Mutating a nanobody against the RCK domain of RB4869

The target was the RCK C-terminal domain of the uncharacterized transporter RB4869 from Rhodopirellula baltica.

Target sequence: LQDTAEPVVDADRERRYVVVTSPEIYGRTLKELRLRSKYGVTIVRVQRHDVEFVPSARTRIEFGDGLVAVGEPDALAKIANAVGH

Starting nanobody, numbered sequentially along the chain: QVQLVESGGGLVQAGGSLRLSCAASGFTFNTALMGWYRQAPGKQRELVAAISSGGIIGYADFVEGRFTISRGNAKNTVYLQMNSLSVEDTAVYYCATLLYISPTRGRYYWGQGTQVTVSS

All structures and binding effects described here were predicted by computation, and none was measured.

The first mutant combined I51→L in CDR2 with G106→P in CDR3. I51 had only grazed target F63, while the backbone of G106 had hydrogen-bonded to target Q47. The mutant ranked far lower than the start, which remained the working design. No reliable binding mode emerged. Proline restricts the backbone and lacks an amide hydrogen, so it may have distorted CDR3, though its effect was not separated from that of I51→L.

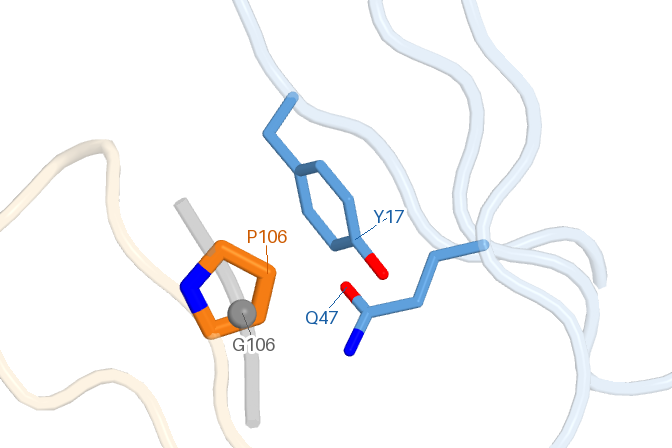
G106→P beside target Y17 and Q47, with the old side chain in gray, the new one in orange and target residues in blue. Each close-up shows one of several predicted models, with close polar atoms joined by dashes; the description keeps to bonds found in a majority of the models.

R105→S replaced a CDR3 arginine that had brushed target Y17. Predicted binding improved, and the mutant became the working design. Serine touched target Y17 just as lightly, but binder Y108 now lay against target Q47 and R48 and hydrogen-bonded to the backbone of target H49. The benefit was probably indirect, with a smaller, uncharged residue letting the loop settle near an arginine-rich surface.

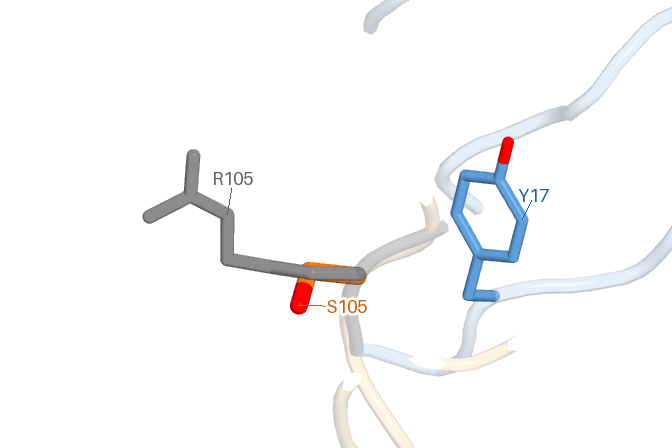
R105→S next to target Y17.

Y100→I changed a CDR3 tyrosine that had rested against target Y17 and V19. Predicted binding was essentially unchanged, and the tyrosine was kept. Isoleucine reached the same residues, although binder Y108 lost its newly gained contacts. A sizeable aliphatic side chain could apparently cover this hydrophobic patch about as well as a ring.

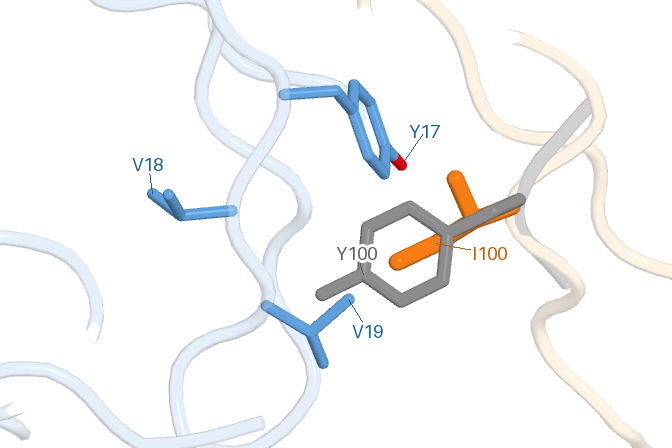
Y100→I with target Y17, V18 and V19.

Y100→A cut the same tyrosine, which covered target Y17 and V19, back to a methyl group. This mutant ranked lower and was set aside. Alanine only skimmed target Y17. Binder I56 also left target F63, and binder Y108 lost its contact with target Q47 and its hydrogen bond to target H49. Taken with the isoleucine result, this suggested that position 100 needed hydrophobic bulk.

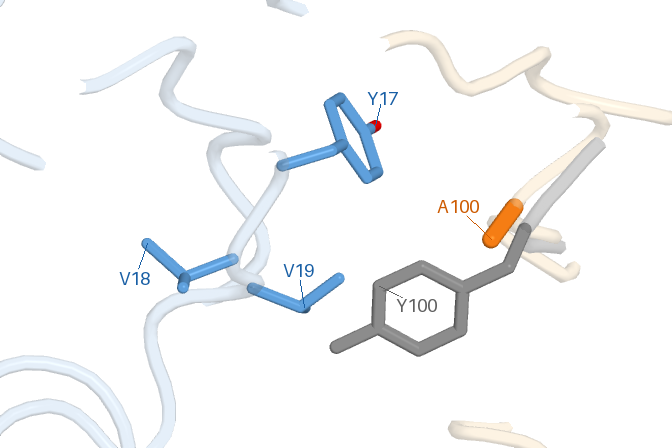
Y100→A facing target Y17, V18 and V19.

L98→P altered another CDR3 residue in contact with target Y17 and V19. The mutant was predicted to bind far worse, so leucine stayed. It could not be placed on the target with confidence. Proline probably disturbed the backbone at the base of CDR3, besides removing the reach of the leucine.

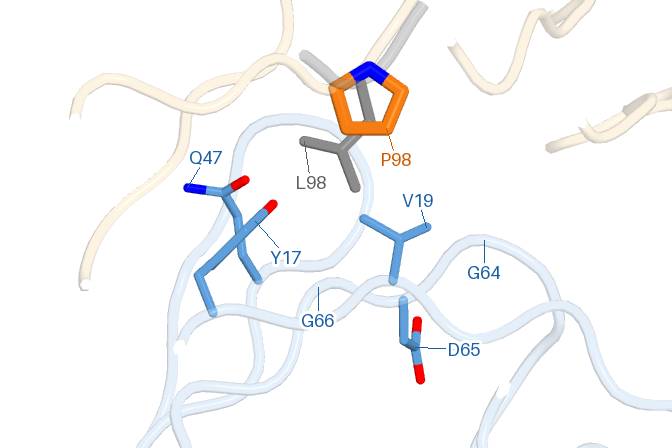
L98→P among target Y17, V19, Q47 and G64 to G66.

G54→W in CDR2 was paired with L98→E. G54 had made no lasting contact, whereas L98 had leaned on target Y17 and V19. Predicted binding was greatly reduced, and neither mutation was kept. The model found no dependable arrangement for the complex. Burying a charge beside a hydrophobic patch was a plausible cause, but a tryptophan in place of a loop glycine could also have strained CDR2.

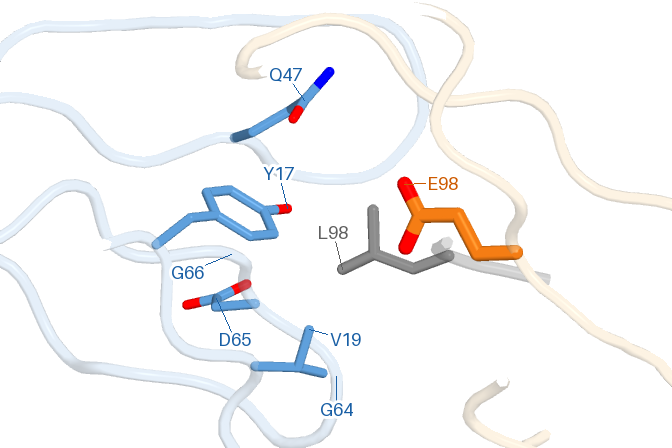
L98→E near target Y17, V19, Q47 and G64 to G66.

L98→N came together with Y108→W, both in CDR3. L98 had touched target Y17 and V19. Y108 had lain along target Q47, R48 and H49, hydrogen-bonding to the target backbone at H49 and G64. The modelled interaction got stronger, and both mutations entered the working design. N98 kept the leucine's contacts and added hydrogen bonds to target Y17 and the backbone of target G64. W108 sat against target H49 and G64 and bonded to the backbone of target Q47. Binder L33 and Y100 reached target T21 and V18 respectively, while binder G106 lost its bond to target Q47. A neutral amide about the size of leucine seemed to suit the polar edge of this patch, though neither mutation could be credited alone.

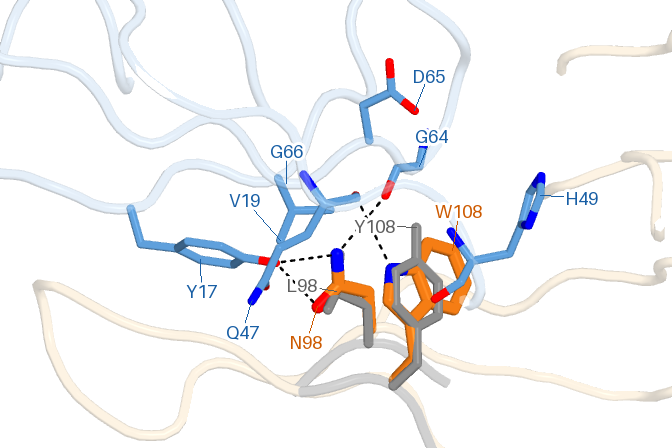
L98→N and Y108→W with target Y17, V19, Q47, H49 and G64 to G66.

A50→D put an acid in CDR2 where alanine had touched target F63. The mutant ranked far lower and was dropped. Aspartate still met the ring, but binder I56 came away from it, and the backbones of binder R45 and I57 lost their hydrogen bonds to target H49 and Y26 respectively. Pressing a carboxylate against a nonpolar ring was probably costly and may have shifted the binder.

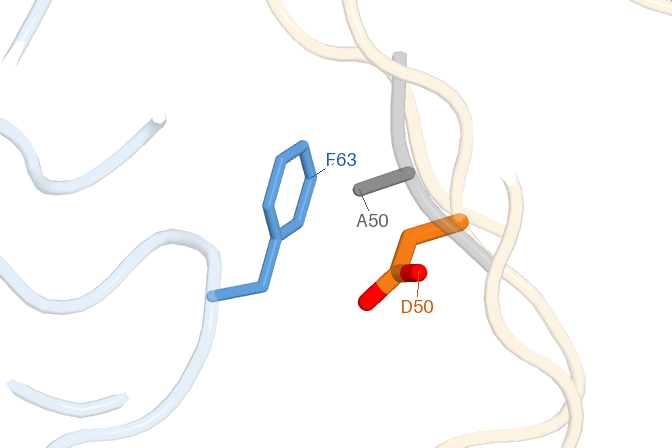
A50→D beside target F63.

N98→S shortened the asparagine that had contacted target Y17, V19 and G64. The modelled interaction became much weaker, so asparagine was retained. Serine preserved the hydrogen bond to target Y17 but lost the close fit against Y17 and V19 and the bond to G64. Binder L33 also parted from target G64, and binder I56 from target P23 and F63. Polarity alone appeared insufficient without the length to fill the site.

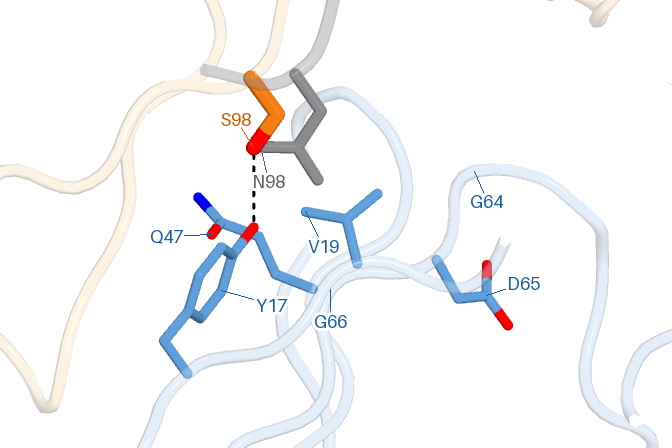
N98→S among target Y17, V19, Q47 and G64 to G66.

T104→I exchanged a CDR3 threonine that had lain against target R15. The mutant ranked about the same, and the working design did not change. Isoleucine made the same contact, suggesting that the threonine hydroxyl contributed little there.

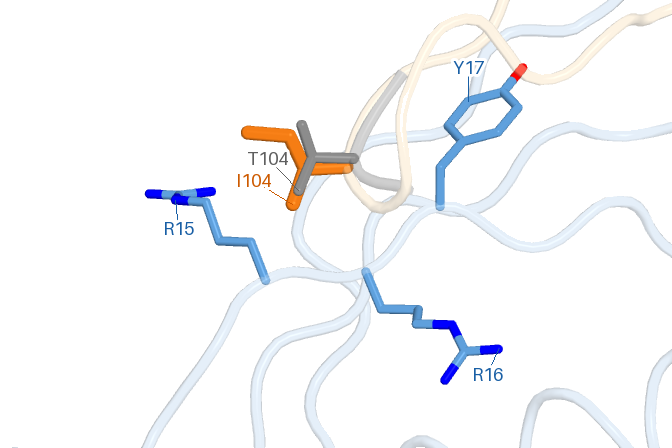
T104→I alongside target R15, R16 and Y17.

I57→F in CDR2 was combined with G106→Y. The backbone of I57 had hydrogen-bonded to target Y26, and G106 by now only brushed target Y17 and Q47. Predicted binding fell sharply, and both mutations were discarded. No trustworthy pose was obtained. Both mutants that replaced G106 had fared badly, hinting that the loop needed glycine's small size or flexibility, but each also carried a CDR2 mutation.

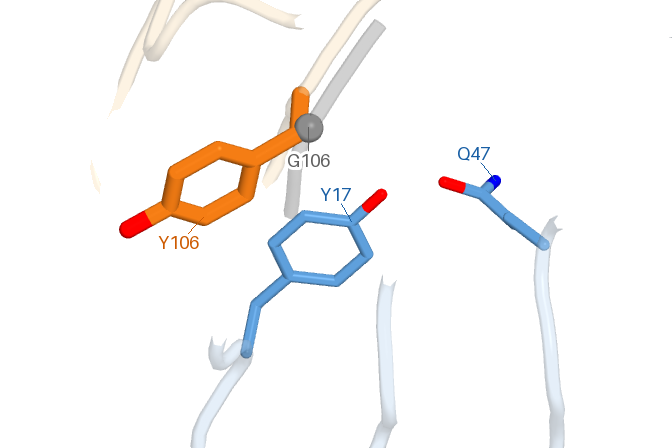
G106→Y near target Y17 and Q47, with the mutant laid onto the earlier design's pose.

N98→I and Y100→L were made together. Both old residues had contacted target Y17 and V19, with N98 hydrogen-bonding to target Y17 and G64. Y100 had also touched target V18 and bonded to the backbone of target V19. The mutant was predicted to bind much worse and was not kept. I98 still met target Y17 and V19, L100 met only Y17, and their hydrogen bonds were gone. Binder L33 and I56 lost contacts too. New bonds from binder G106 and W108 to target Q47 and H49 evidently did not compensate, which suggested that this site favored polar groups alongside hydrophobic cover.

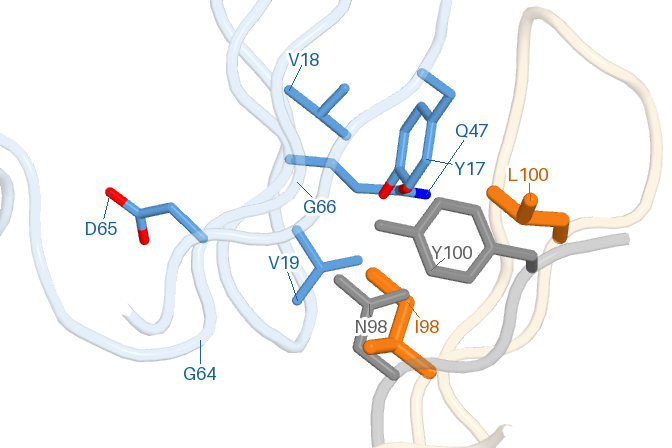
N98→I and Y100→L with target Y17 to V19, Q47 and G64 to G66.

G58→K in CDR2 accompanied P103→Y in CDR3. G58 had grazed target Y26 and F63, and P103 had formed a backbone-to-backbone hydrogen bond with target Y17. The mutant ranked higher and became the working design. K58 lay against target Y26 and F63. Y103 kept the backbone bond, rested on target E14 and R16, and hydrogen-bonded to E14. Binder G106 regained its bond to target Q47, while binder R45 and I57 lost their backbone bonds to target H49 and Y26. Both longer side chains reached surface that had been little used, and either could have accounted for the gain.

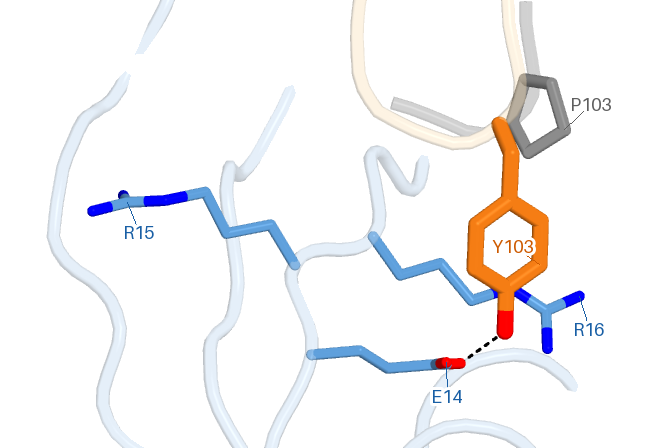
P103→Y beside target E14, R15 and R16.

L33→K in CDR1 was tried with N98→L. L33 had touched target F63, and N98 had bridged target Y17, V19 and G64. The modelled interaction got far weaker, leaving the working design as it was. The complex had no convincing predicted geometry. Since earlier designs had accommodated L98, a charge beside target F63 was the likelier cause, though losing the asparagine's hydrogen bonds may have added to it.

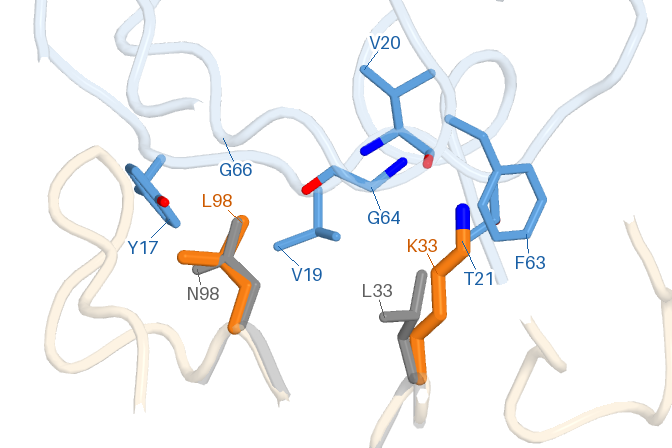
L33→K and N98→L laid onto the earlier design's pose, near target Y17, V19, T21, F63 and G64.

S52→Y and S53→R enlarged neighboring CDR2 serines. S52 had sat against target T21, and S53 had lightly touched target H85. Predicted binding was reduced, and both serines stayed. Y52 kept the contact with target T21 and bonded to the backbone of target H85, but R53 found no stable partner and binder I56 left target P23. The added bulk may have displaced the loop, although the contacts did not clearly explain the result.

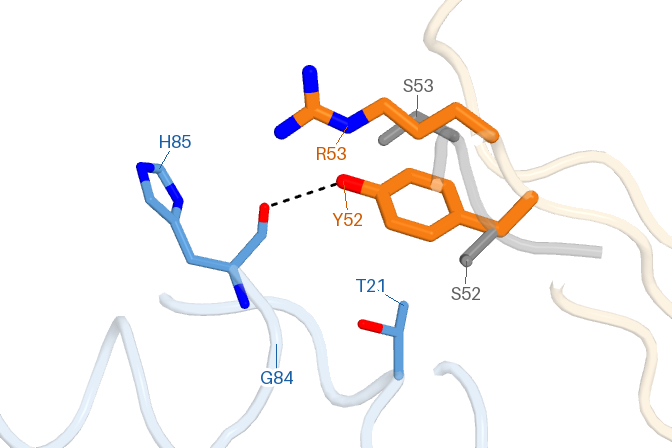
S52→Y and S53→R with target T21, G84 and H85.

S52→D was paired with K58→W, at CDR2 positions that had contacted target T21 and target Y26 and F63, respectively. This mutant ranked far lower and was set aside. D52 scarcely reached target T21, and W58 held only target Y26. Farther away, binder Y103 lost target E14, and binder W108 lost its bond to the backbone of target Q47. Either the charge or the bulky ring may have tilted the whole binder.

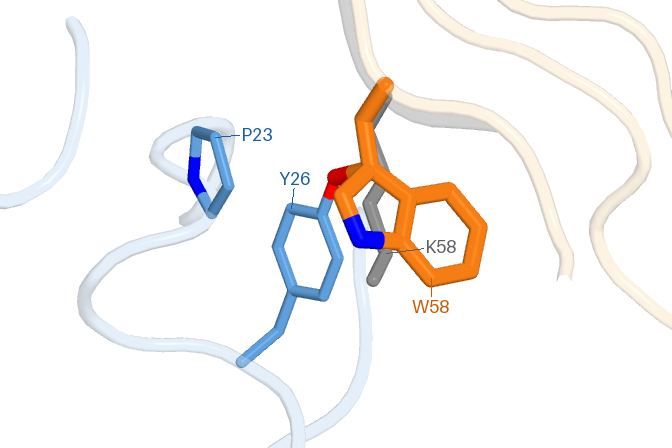
K58→W near target P23 and Y26, with the old binder laid onto the new pose.

L33→F put a ring in CDR1 where leucine had contacted target F63. The mutant was predicted to bind far better and became the working design. Phenylalanine spanned target V19, T21, F63 and G64, and binder S53 gained a backbone-to-backbone hydrogen bond with target H85. The larger nonpolar side chain probably filled a hollow that leucine had only partly occupied.

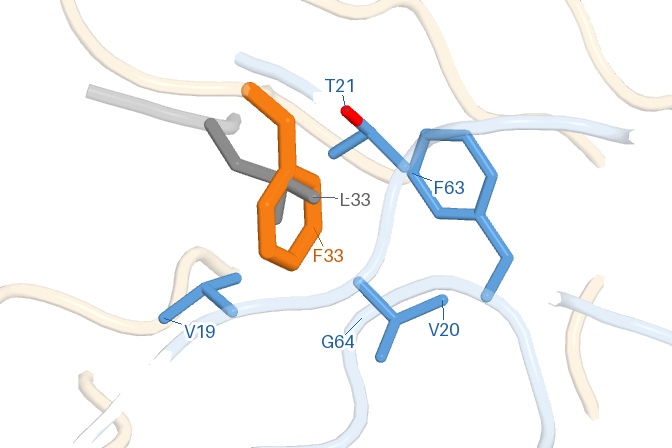
L33→F among target V19, V20, T21, F63 and G64.

That mutant was the best design overall. It carried L33→F, G58→K, L98→N, P103→Y, R105→S and Y108→W, ranked far higher than the start, and had a confidently predicted interface.

Final sequence: QVQLVESGGGLVQAGGSLRLSCAASGFTFNTAFMGWYRQAPGKQRELVAAISSGGIIKYADFVEGRFTISRGNAKNTVYLQMNSLSVEDTAVYYCATNLYISYTSGRWYWGQGTQVTVSS

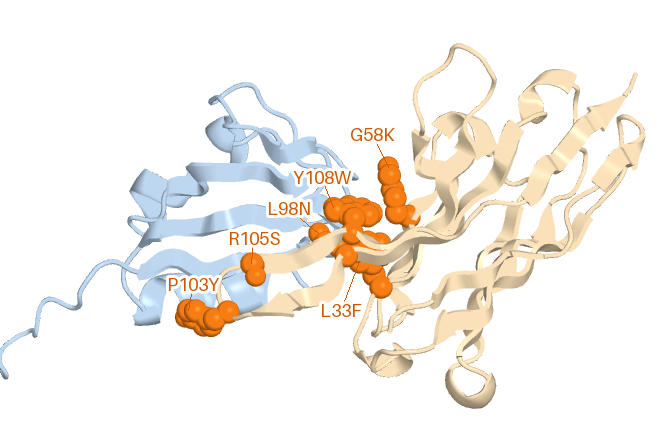
The whole final complex, with the target in pale blue, the binder in pale orange and side chains that differ from the start as orange spheres.

The predictions favored a binder that covered the hydrophobic surface around target Y17, V19 and F63 while hydrogen-bonding along its edges. The clearest preferences were phenylalanine at binder position 33, asparagine at 98 to bridge target Y17 and G64, and a bulky residue at 100, where tyrosine and isoleucine had ranked alike. Beside target F63, the small, nonpolar binder A50 was much preferred to aspartate.

Around that core, the favored design placed binder W108 along target Q47 to H49, with framework Y37 and W110 also meeting target H49. Binder Y103 covered target E14 and R16 while its backbone paired with target Y17, and the long side chain of binder K58 lay against target Y26 and F63. Support for K58, Y103 and W108 came only from paired mutations. Serine was preferred to arginine at binder position 105, while 104 accepted threonine or isoleucine.

The predictions argued against aspartate at binder position 50, proline or serine at 98, and alanine at 100. Less certainly, because the mutations came in pairs, they also disfavored charges at 33, 52 and 98, bulky replacements for S52 and S53, tryptophan at 58, and proline or tyrosine in place of G106.